# Designing a minibinder against an S24/S26 family peptidase

The target is an S24/S26 family peptidase from Streptomyces.

Target sequence: MSALDAVAGRVSGGATVTFRPSGSSMVPLIRSRQQVVVAPVDPAKVEVGDIVLARVAGTVYLHRVSSVDPARKRVQISNNRGRVNGWTSHARVFGICVAVDGVARPGVTDKTRVDEQEAGGVAGRPLGSPQPGAVTRGLRPHSAR

Starting binder, the first working design: MTKAEKNMFYELVEILSPELSKKETKRLIKYYKSKGDKASSTERVTLVALKAVLEEKEHGYPI

Predicted structure:
Amino acid sequence: MSALDAVAGRVSGGATVTFRPSGSSMVPLIRSRQQVVVAPVDPAKVEVGDIVLARVAGTVYLHRVSSVDPARKRVQISNNRGRVNGWTSHARVFGICVAVDGVARPGVTDKTRVDEQEAGGVAGRPLGSPQPGAVTRGLRPHSAR
Amino acid sequence: MTKAEKNMFYELVEILSPELSKKETKRLIKYYKSKGDKASSTERVTLVALKAVLEEKEHGYPI
């Protein structure tokens, strides 16, 4: 499980996450260390050219959609250097890049999934619940708190 | 990893990333590695989360 797997988990849980990716696989669409904003996505609305956070064969990528197959609920993920990562299911498409270095990507706002979580909402987090104070206990070698 | 273990991993990374320095993260990794086969499931997930936190601090988010 990688740092990007952790981002995927947060986005799958309904969070919009801002972070700085590394590597050159998406140049010039995303340069290393540019700030990206990734929001939860409705995978059925994903189109060729969108940049998505998706798992392909166990690896999480922030790469572009190179093909779609709506009938099979699958999308093909590729980097921007000529490498196809592969096809994956809608269930493994977690998020969509909505901005790079504060510049909004056009035409992606309609594809985000925030509204369904707020439909009946009183508040709070989509998954409730407690921040574990136990994390510090689990990190301290002999703590018995 | 089970669904419950994945959820614990995500929560631990979110909590630990802002709380730990690179040096502290490395020290904790050594501690949890030393438990070996005696590690509980919670301790094994904690080690995986600490490794993800260290990757973030050393290399960011390779994509």
């Amino acid at each position: 499980m990688s740092a990007l797997d952790a981002v995927a988990g947060r986005v799958s849980g309904g969070a919009t996450v801002t972070f700085r990716p590394s590597g050159s696989s998406m140049v010039p669409l995303i340069r290393s260390r540019q700030q990206v904003v990734v929001a939860p996505v409705d995978p059925a609305k994903v189109e060729v050219g969108d940049i998505v956070l998706a798992r392909v064969a166990g690896t999480v990528y922030l790469h572009r959609v190179s093909s779609v197959d709506p009938a099979r609920k699958r999308v093909q993920i590729s980097n921007n250097r000529g490498r196809v990562n592969g096809w994956t299911s809608h269930a493994r498409v977690f998020g969509i890049c909505v901005a790079v270095d504060g510049v909004a990507r056009p035409g992606v706002t309609d594809k985000t999934r925030v509204d369904e979580q707020e439909a009946g909402g009183v508040a709070g987090r989509p998954l409730g619940s407690p921040q574990p104070g136990a994390v510090t206990r689990g990190l301290r070698p002999h703590s018995a708190r | 990893m089970t669904k419950a273990e994945k959820n614990m991993f995500y929560e631990l990374v979110e909590i630990l990333s802002p709380e730990l320095s690179k040096k502290e993260t490395k020290r904790l990794i050594k501690y949890y590695k030393s438990k070996g086969d005696k590690a509980s499931s919670t301790e094994r997930v904690t080690l995986v989360a600490l490794k993800a936190v260290l990757e973030e601090k050393e290399h960011g988010y390779p994509i």

All structures and binding effects described here were computed; none was measured.

## 1. Glu11→Asn, Lys35→Phe and Tyr61→Met

Binding with Glu11→Asn, Lys35→Phe and Tyr61→Met was predicted to worsen, so the working design stayed as it was. Tyr61, in the binder's C-terminal loop, had lain against the target's Ala3, Leu4, Val7 and Phe19, while its backbone paired with that of the target's Ser22. Glu11 in helix 1 and Lys35 in helix 2 had no lasting contact with the target. The model could not place this candidate reliably, so there were no new contacts to compare, and the three changes could not be told apart.

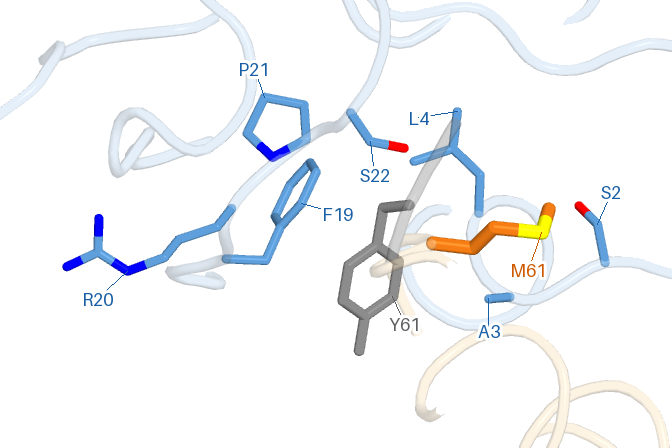
Tyr61→Met laid onto the earlier pose, near the target's Ala3, Leu4, Phe19 and Ser22, with the old side chain gray, the new one orange and target residues blue. These views use one predicted model apiece and draw its polar contacts as dashes; the discussion ignores those that don't recur across predictions.

## 2. Tyr32→Leu, Val48→Phe and Tyr61→Met

For Tyr32→Leu, Val48→Phe and Tyr61→Met, the model expected binding to rise by a large margin, and all three changes were carried forward. Met61 kept every contact Tyr61 had made and added a backbone hydrogen bond to the target's Ser22. Residue 32, in helix 2, touched nothing on the target before or after; Val48, in helix 3, gave up a slight contact with the target's Met1. The binder also shifted. Tyr10 reached the target's Asp5 and Arg10, and Val13 reached Ala3, while hydrogen bonds from Glu55, His59 and Ile63 were lost. A flexible, nonpolar Met probably suits the nonpolar residues around position 61, but the gain belonged to the three changes together.

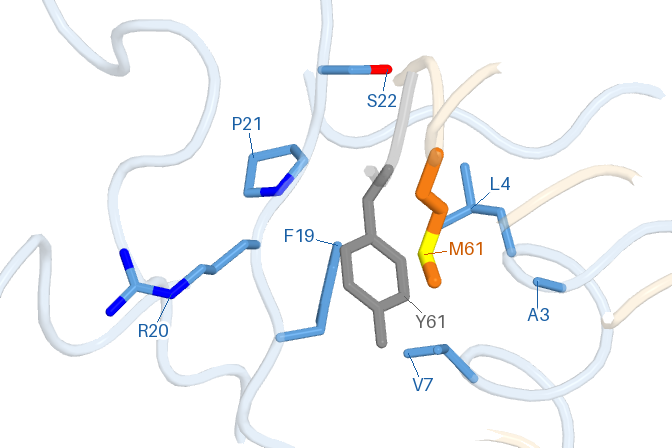
Tyr61→Met beside the target's Ala3, Leu4, Val7, Phe19 and Ser22.

## 3. Leu32→Tyr

With Leu32→Tyr, computed binding came out far weaker than for the working design, which kept its Leu. This change restored the original residue on its own, so it tested position 32 directly. Leu32 had no steady contact with the target, and the candidate had no dependable pose. The interface therefore does not explain the loss. The less polar Leu may matter within the binder itself, but that is only an inference.

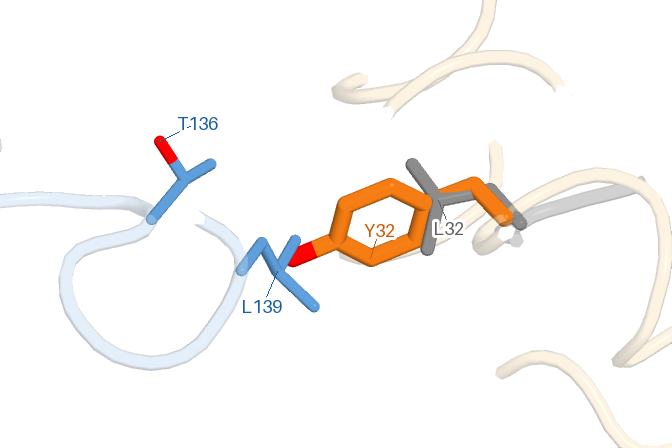
Leu32→Tyr laid onto the earlier pose, with the target's Thr136 and Leu139 nearby.

## 4. Lys35→Phe

The binder with Lys35→Phe was predicted to underperform the working design by a wide margin, and the change was dropped. Lys35, in helix 2, made no steady contact with the target, and the model found no trustworthy pose with Phe there. Swapping a charged side chain for a large nonpolar one may have disturbed the binder rather than the interface, though the contacts cannot show this. The result does make Lys35→Phe a plausible contributor to the first candidate's poor showing.

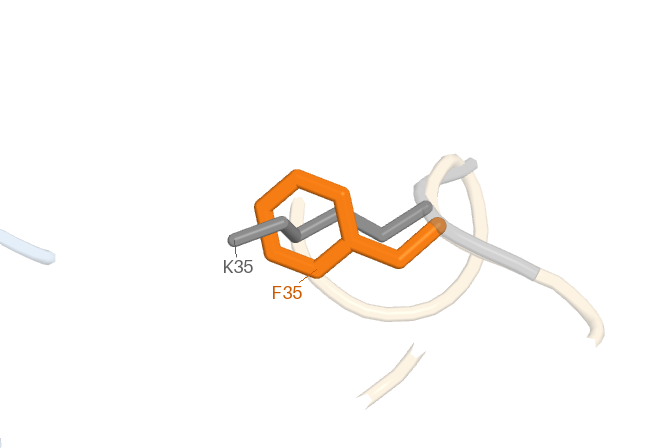
Lys35→Phe laid onto the earlier pose, where no target residue lies close enough to be drawn.

## 5. Glu14→Tyr, Glu19→Arg and Met61→Tyr

Binding with Glu14→Tyr, Glu19→Arg and Met61→Tyr was predicted to worsen greatly, and none of the changes was kept. Glu14, in helix 1, had formed a salt bridge with the target's Arg10. Tyr14 lay against Arg10 and Arg125 instead and hydrogen-bonded to Arg125. Residue 19, also in helix 1, stayed clear of the target. Tyr61 kept its neighbors but lost the extra backbone hydrogen bond to Ser22. The pose shifted again: hydrogen bonds from Glu55, His59 and Ile63 returned, while Tyr10 lost Arg10, and Val13 and Glu56 lost Ala3. The contacts do not show which change did the harm.

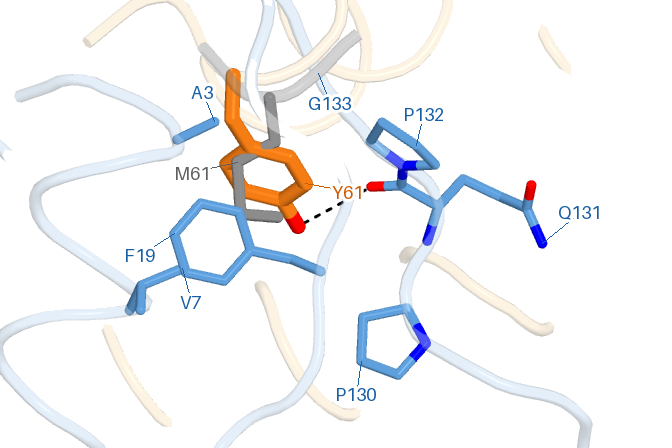
Met61→Tyr in the new pose with the old binder laid over it, near the target's Ala3, Val7, Phe19 and Pro130.

## 6. Phe9→Tyr

For Phe9→Tyr, the model expected binding to fall steeply, so Phe9 remained in the working design. Phe9, in helix 1, lay against the target's Met1 and Ala6, both nonpolar. Tyr keeps the aromatic ring but adds a polar hydroxyl group, which probably fits poorly in such surroundings. No reliable pose emerged, so this explanation remains an inference.

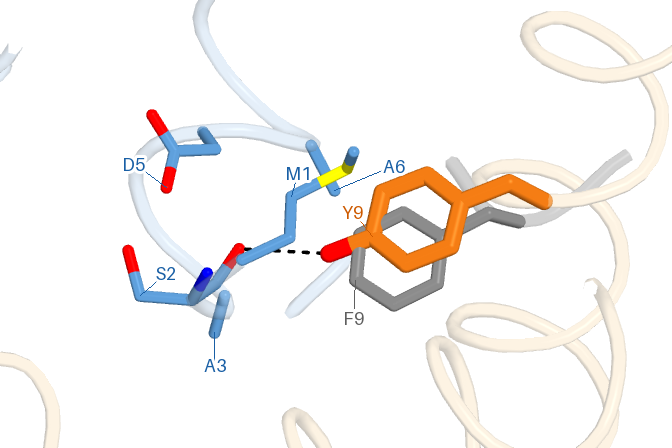
Phe9→Tyr near the target's Met1, Asp5 and Ala6.

## 7. Glu14→Pro

With Glu14→Pro, computed binding came out far stronger than for the working design, and Pro14 was carried forward. The salt bridge to the target's Arg10 disappeared, although Pro14 still rested against that residue. The pose shifted, and Tyr10 lost its own contact with Arg10. Nothing in these contacts explains so large a gain, and Pro often disrupts helices, which makes the result more surprising. It does suggest that the salt bridge was not essential.

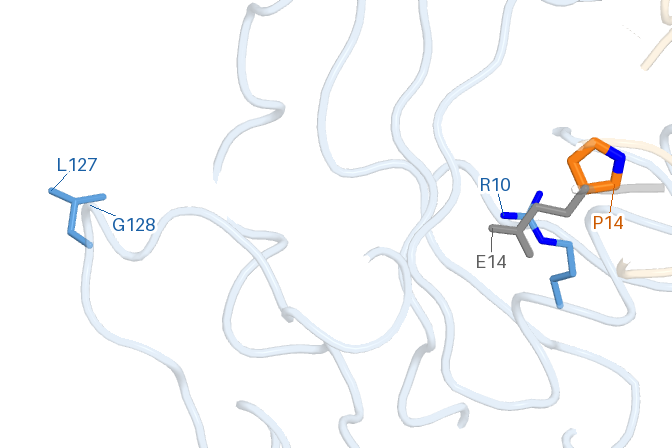
Glu14→Pro beside the target's Arg10, Leu127 and Gly128.

## 8. Phe9→Ile, Glu11→Leu and Met61→Ala

The binder with Phe9→Ile, Glu11→Leu and Met61→Ala was predicted to fall far short of the working design, which was left unchanged. Phe9 had covered the target's Met1 and Ala6, Glu11 had made slight contact with Arg10, and Met61 had covered Ala3, Leu4, Val7 and Phe19. The candidate had no dependable pose. Ala is much smaller than Met and offers less nonpolar surface, which may have contributed, but the three changes cannot be separated.

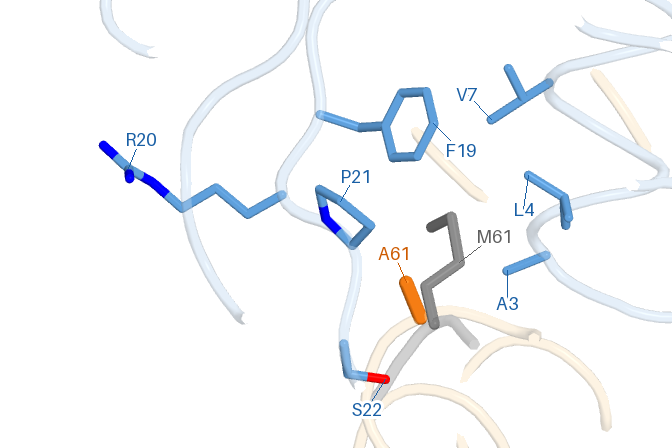
Met61→Ala laid onto the earlier pose, near the target's Ala3, Leu4, Val7 and Phe19.

## 9. Pro14→Glu, Ile15→Leu and Met61→Tyr

Binding with Pro14→Glu, Ile15→Leu and Met61→Tyr was predicted to worsen greatly, and the changes were set aside. Glu14 regained its salt bridge with the target's Arg10, while residue 15, in helix 1, touched nothing on the target in either form. Tyr61 kept its nonpolar neighbors but lost one backbone hydrogen bond to Ser22. As the pose shifted, Glu55 and Ile63 gained hydrogen bonds, whereas Tyr10 lost Asp5, and Val13 and Glu56 lost Ala3. The restored charge pairing evidently did not make up for the rest.

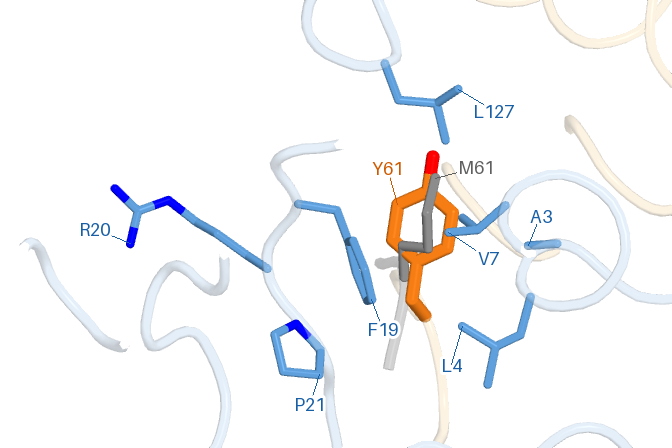
Met61→Tyr in the new pose with the old binder laid over it, near the target's Ala3, Leu4, Val7 and Phe19.

## 10. Val13→Phe, Glu19→Phe and His59→Tyr

For Val13→Phe, Glu19→Phe and His59→Tyr, the model expected binding to fall sharply, and the working design stood. Phe13, in helix 1, met the same target residues as Val13 had, Ala3 and Ala6. Residue 19 remained out of contact. At position 59, in helix 3, a slight contact with the target's Ser22 became a backbone hydrogen bond. Glu56 lost its contact with Ala3 as the pose moved. Phe may be larger than this site favors, but the other two changes could equally be responsible.

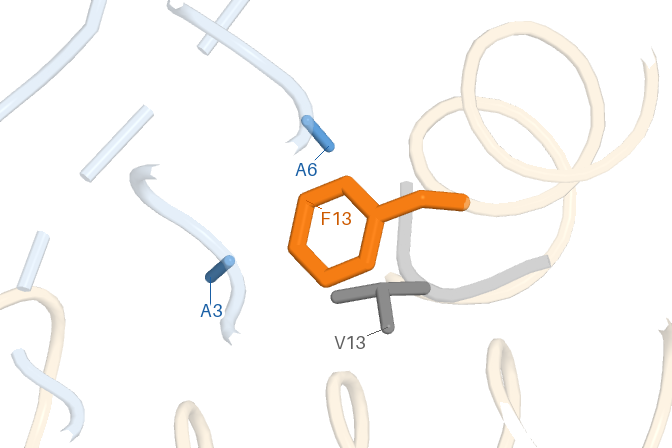
Val13→Phe beside the target's Ala3 and Ala6.

## 11. Pro62→His

With Pro62→His, computed binding came out weaker than for the working design, so Pro62 was retained. Pro62, in the C-terminal loop, had only slight contact with the target's Leu4 and Ser22. His62 touched both just as lightly and added Gly23. Meanwhile, neighboring Met61 lost its backbone hydrogen bond to Ser22, which may account for the drop.

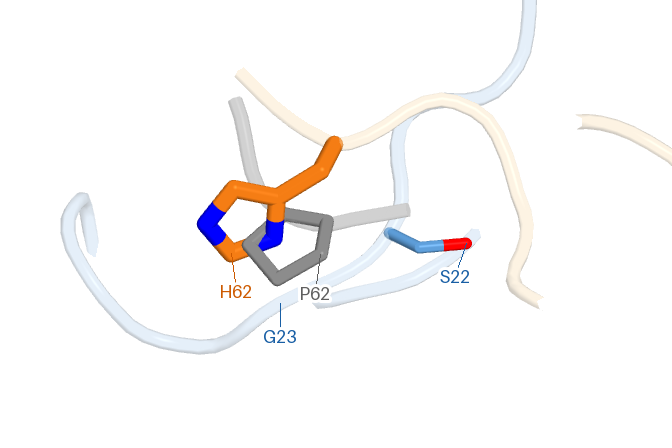
Pro62→His near the target's Ser22 and Gly23.

## 12. Glu11→Met, Ala52→Asp and Pro62→Ile

The binder with Glu11→Met, Ala52→Asp and Pro62→Ile was predicted to perform far worse than the working design, and no change was adopted. Ala52, in helix 3, had sat against the target's Ser2, while Glu11 and Pro62 had made only slight contacts. The model gave no reliable placement. Asp is larger than Ala and charged, so it may not suit the spot beside Ser2, but this combination cannot prove it.

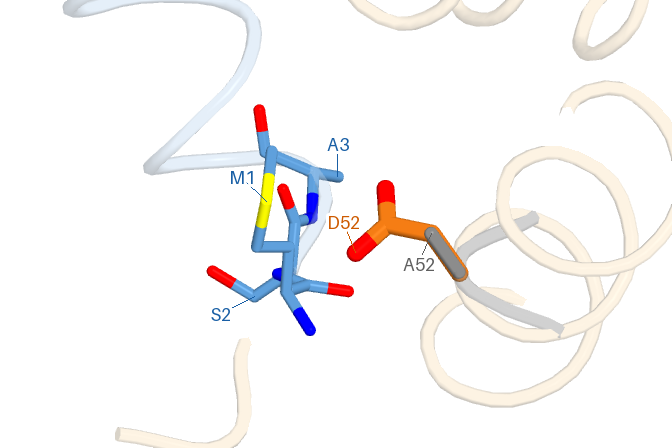
Ala52→Asp laid onto the earlier pose, near the target's Met1, Ser2 and Ala3.

## 13. Phe9→Leu, Tyr10→Lys and Glu56→Gly

Binding with Phe9→Leu, Tyr10→Lys and Glu56→Gly was predicted to worsen greatly, leaving the working design in place. All three positions had faced the target: Phe9 met Met1 and Ala6; Tyr10 met Met1, Asp5, Ala6 and Gly9; and Glu56, in helix 3, met Ala3. No dependable pose remained. Two aromatic rings were lost, and Gly has no side chain to replace Glu's contact, so a loss of contact surface is a likely cause.

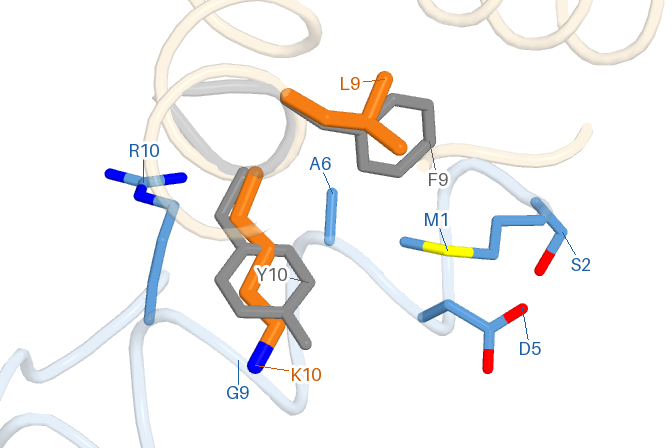
Phe9→Leu and Tyr10→Lys laid onto the earlier pose, near the target's Met1, Asp5, Ala6 and Gly9.

## 14. Phe9→Val, Val13→Phe and Ile63→His

For Phe9→Val, Val13→Phe and Ile63→His, the model expected binding to fall by a large margin, and none of the changes was carried forward. Ile63, at the end of the C-terminal loop, had lain among the target's Leu4, Phe19, Pro21, Met26 and Leu62, with backbone hydrogen bonds to Leu62 and His63. The candidate's pose was unreliable. His is more polar than Ile and probably suits those nonpolar neighbors less well, though the changes in helix 1 may also have hurt.

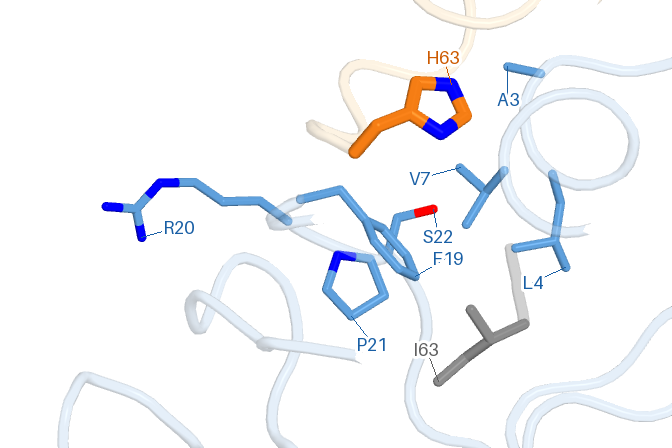
Ile63→His laid onto the earlier pose, near the target's Leu4, Phe19 and Pro21.

## 15. Pro14→Glu, Phe48→Val and Met61→Tyr

With Pro14→Glu, Phe48→Val and Met61→Tyr, computed binding came out far weaker than for the working design, which held its place. Glu14 regained the salt bridge with the target's Arg10, Val48 touched Met1, and Tyr61 kept its packing but lost a backbone hydrogen bond to Ser22. Glu55 and Ile63 gained hydrogen bonds; Tyr10, Val13 and Glu56 each lost a contact. This candidate differed from the starting binder only by Leu32, so Leu32 alone evidently does not supply the working design's full predicted advantage.

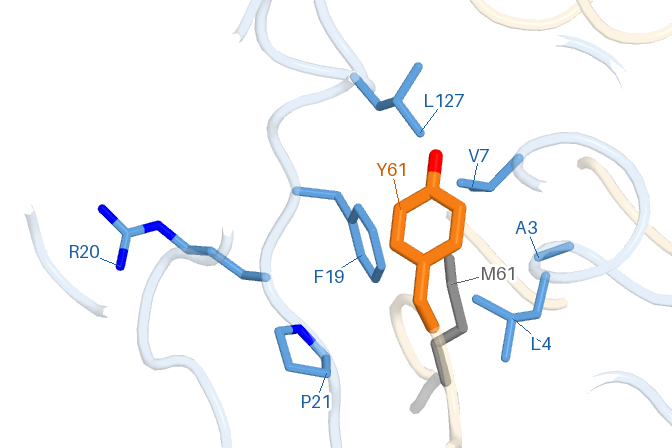
Met61→Tyr near the target's Ala3, Leu4, Val7 and Phe19.

## 16. Ala52→Trp

The binder with Ala52→Trp was predicted to underperform the working design by a wide margin, and Ala52 was kept. Ala52 had rested against the target's Ser2, and no reliable pose was found with Trp. Trp is far bulkier than Ala, so crowding at this contact is a reasonable inference.

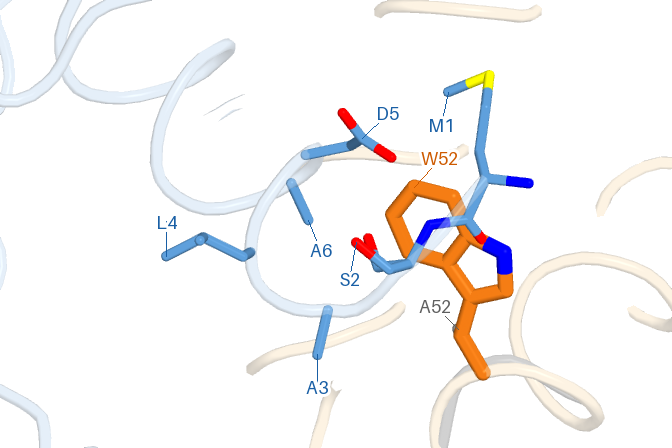
Ala52→Trp laid onto the earlier pose, near the target's Met1, Ser2 and Asp5.

## The final design

The best design overall was the one from the seventh trial, which carries Glu14→Pro, Tyr32→Leu, Val48→Phe and Tyr61→Met. It was predicted to bind far more strongly than the starting binder.

Final binder: MTKAEKNMFYELVPILSPELSKKETKRLIKYLKSKGDKASSTERVTLFALKAVLEEKEHGMPI

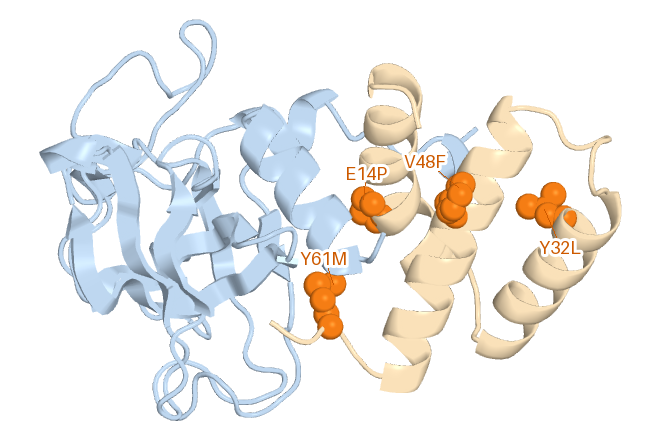
The whole final complex, with the target pale blue, the binder pale orange and the side chains that differ from the start shown as orange spheres.

## What this target wants from a binder

The predictions favor a nonpolar contact surface built from helix 1 and the C-terminal loop. At position 9, they favor Phe: Tyr alone was costly, and Ile, Leu and Val all appeared in failed combinations. Tyr10 covers the target's Met1, Asp5, Ala6 and Gly9, and its one replacement, Lys, failed in company. Val13 sits against two small Ala residues, and Phe there never helped, though it was never tried alone.

In the loop, Met61 and Ile63 lie on the nonpolar patch that includes the target's Leu4 and Phe19, and their backbones hydrogen-bond to the target. Met61 was part of one large gain, while returning to Tyr always accompanied a loss. Pro62 is best left alone, since His by itself weakened predicted binding.

Small Ala suits position 52, beside the target's Ser2; Trp alone failed there, as did a combination containing Asp. At position 14, Pro was favored over Glu despite the lost salt bridge, a warning against prizing a charge pair for its own sake.

Positions away from the interface matter too. The predictions favor Leu32 over Tyr and Lys35 over Phe, although neither residue steadily touches the target. The contacts leave both preferences unexplained, along with much of the benefit of Pro14.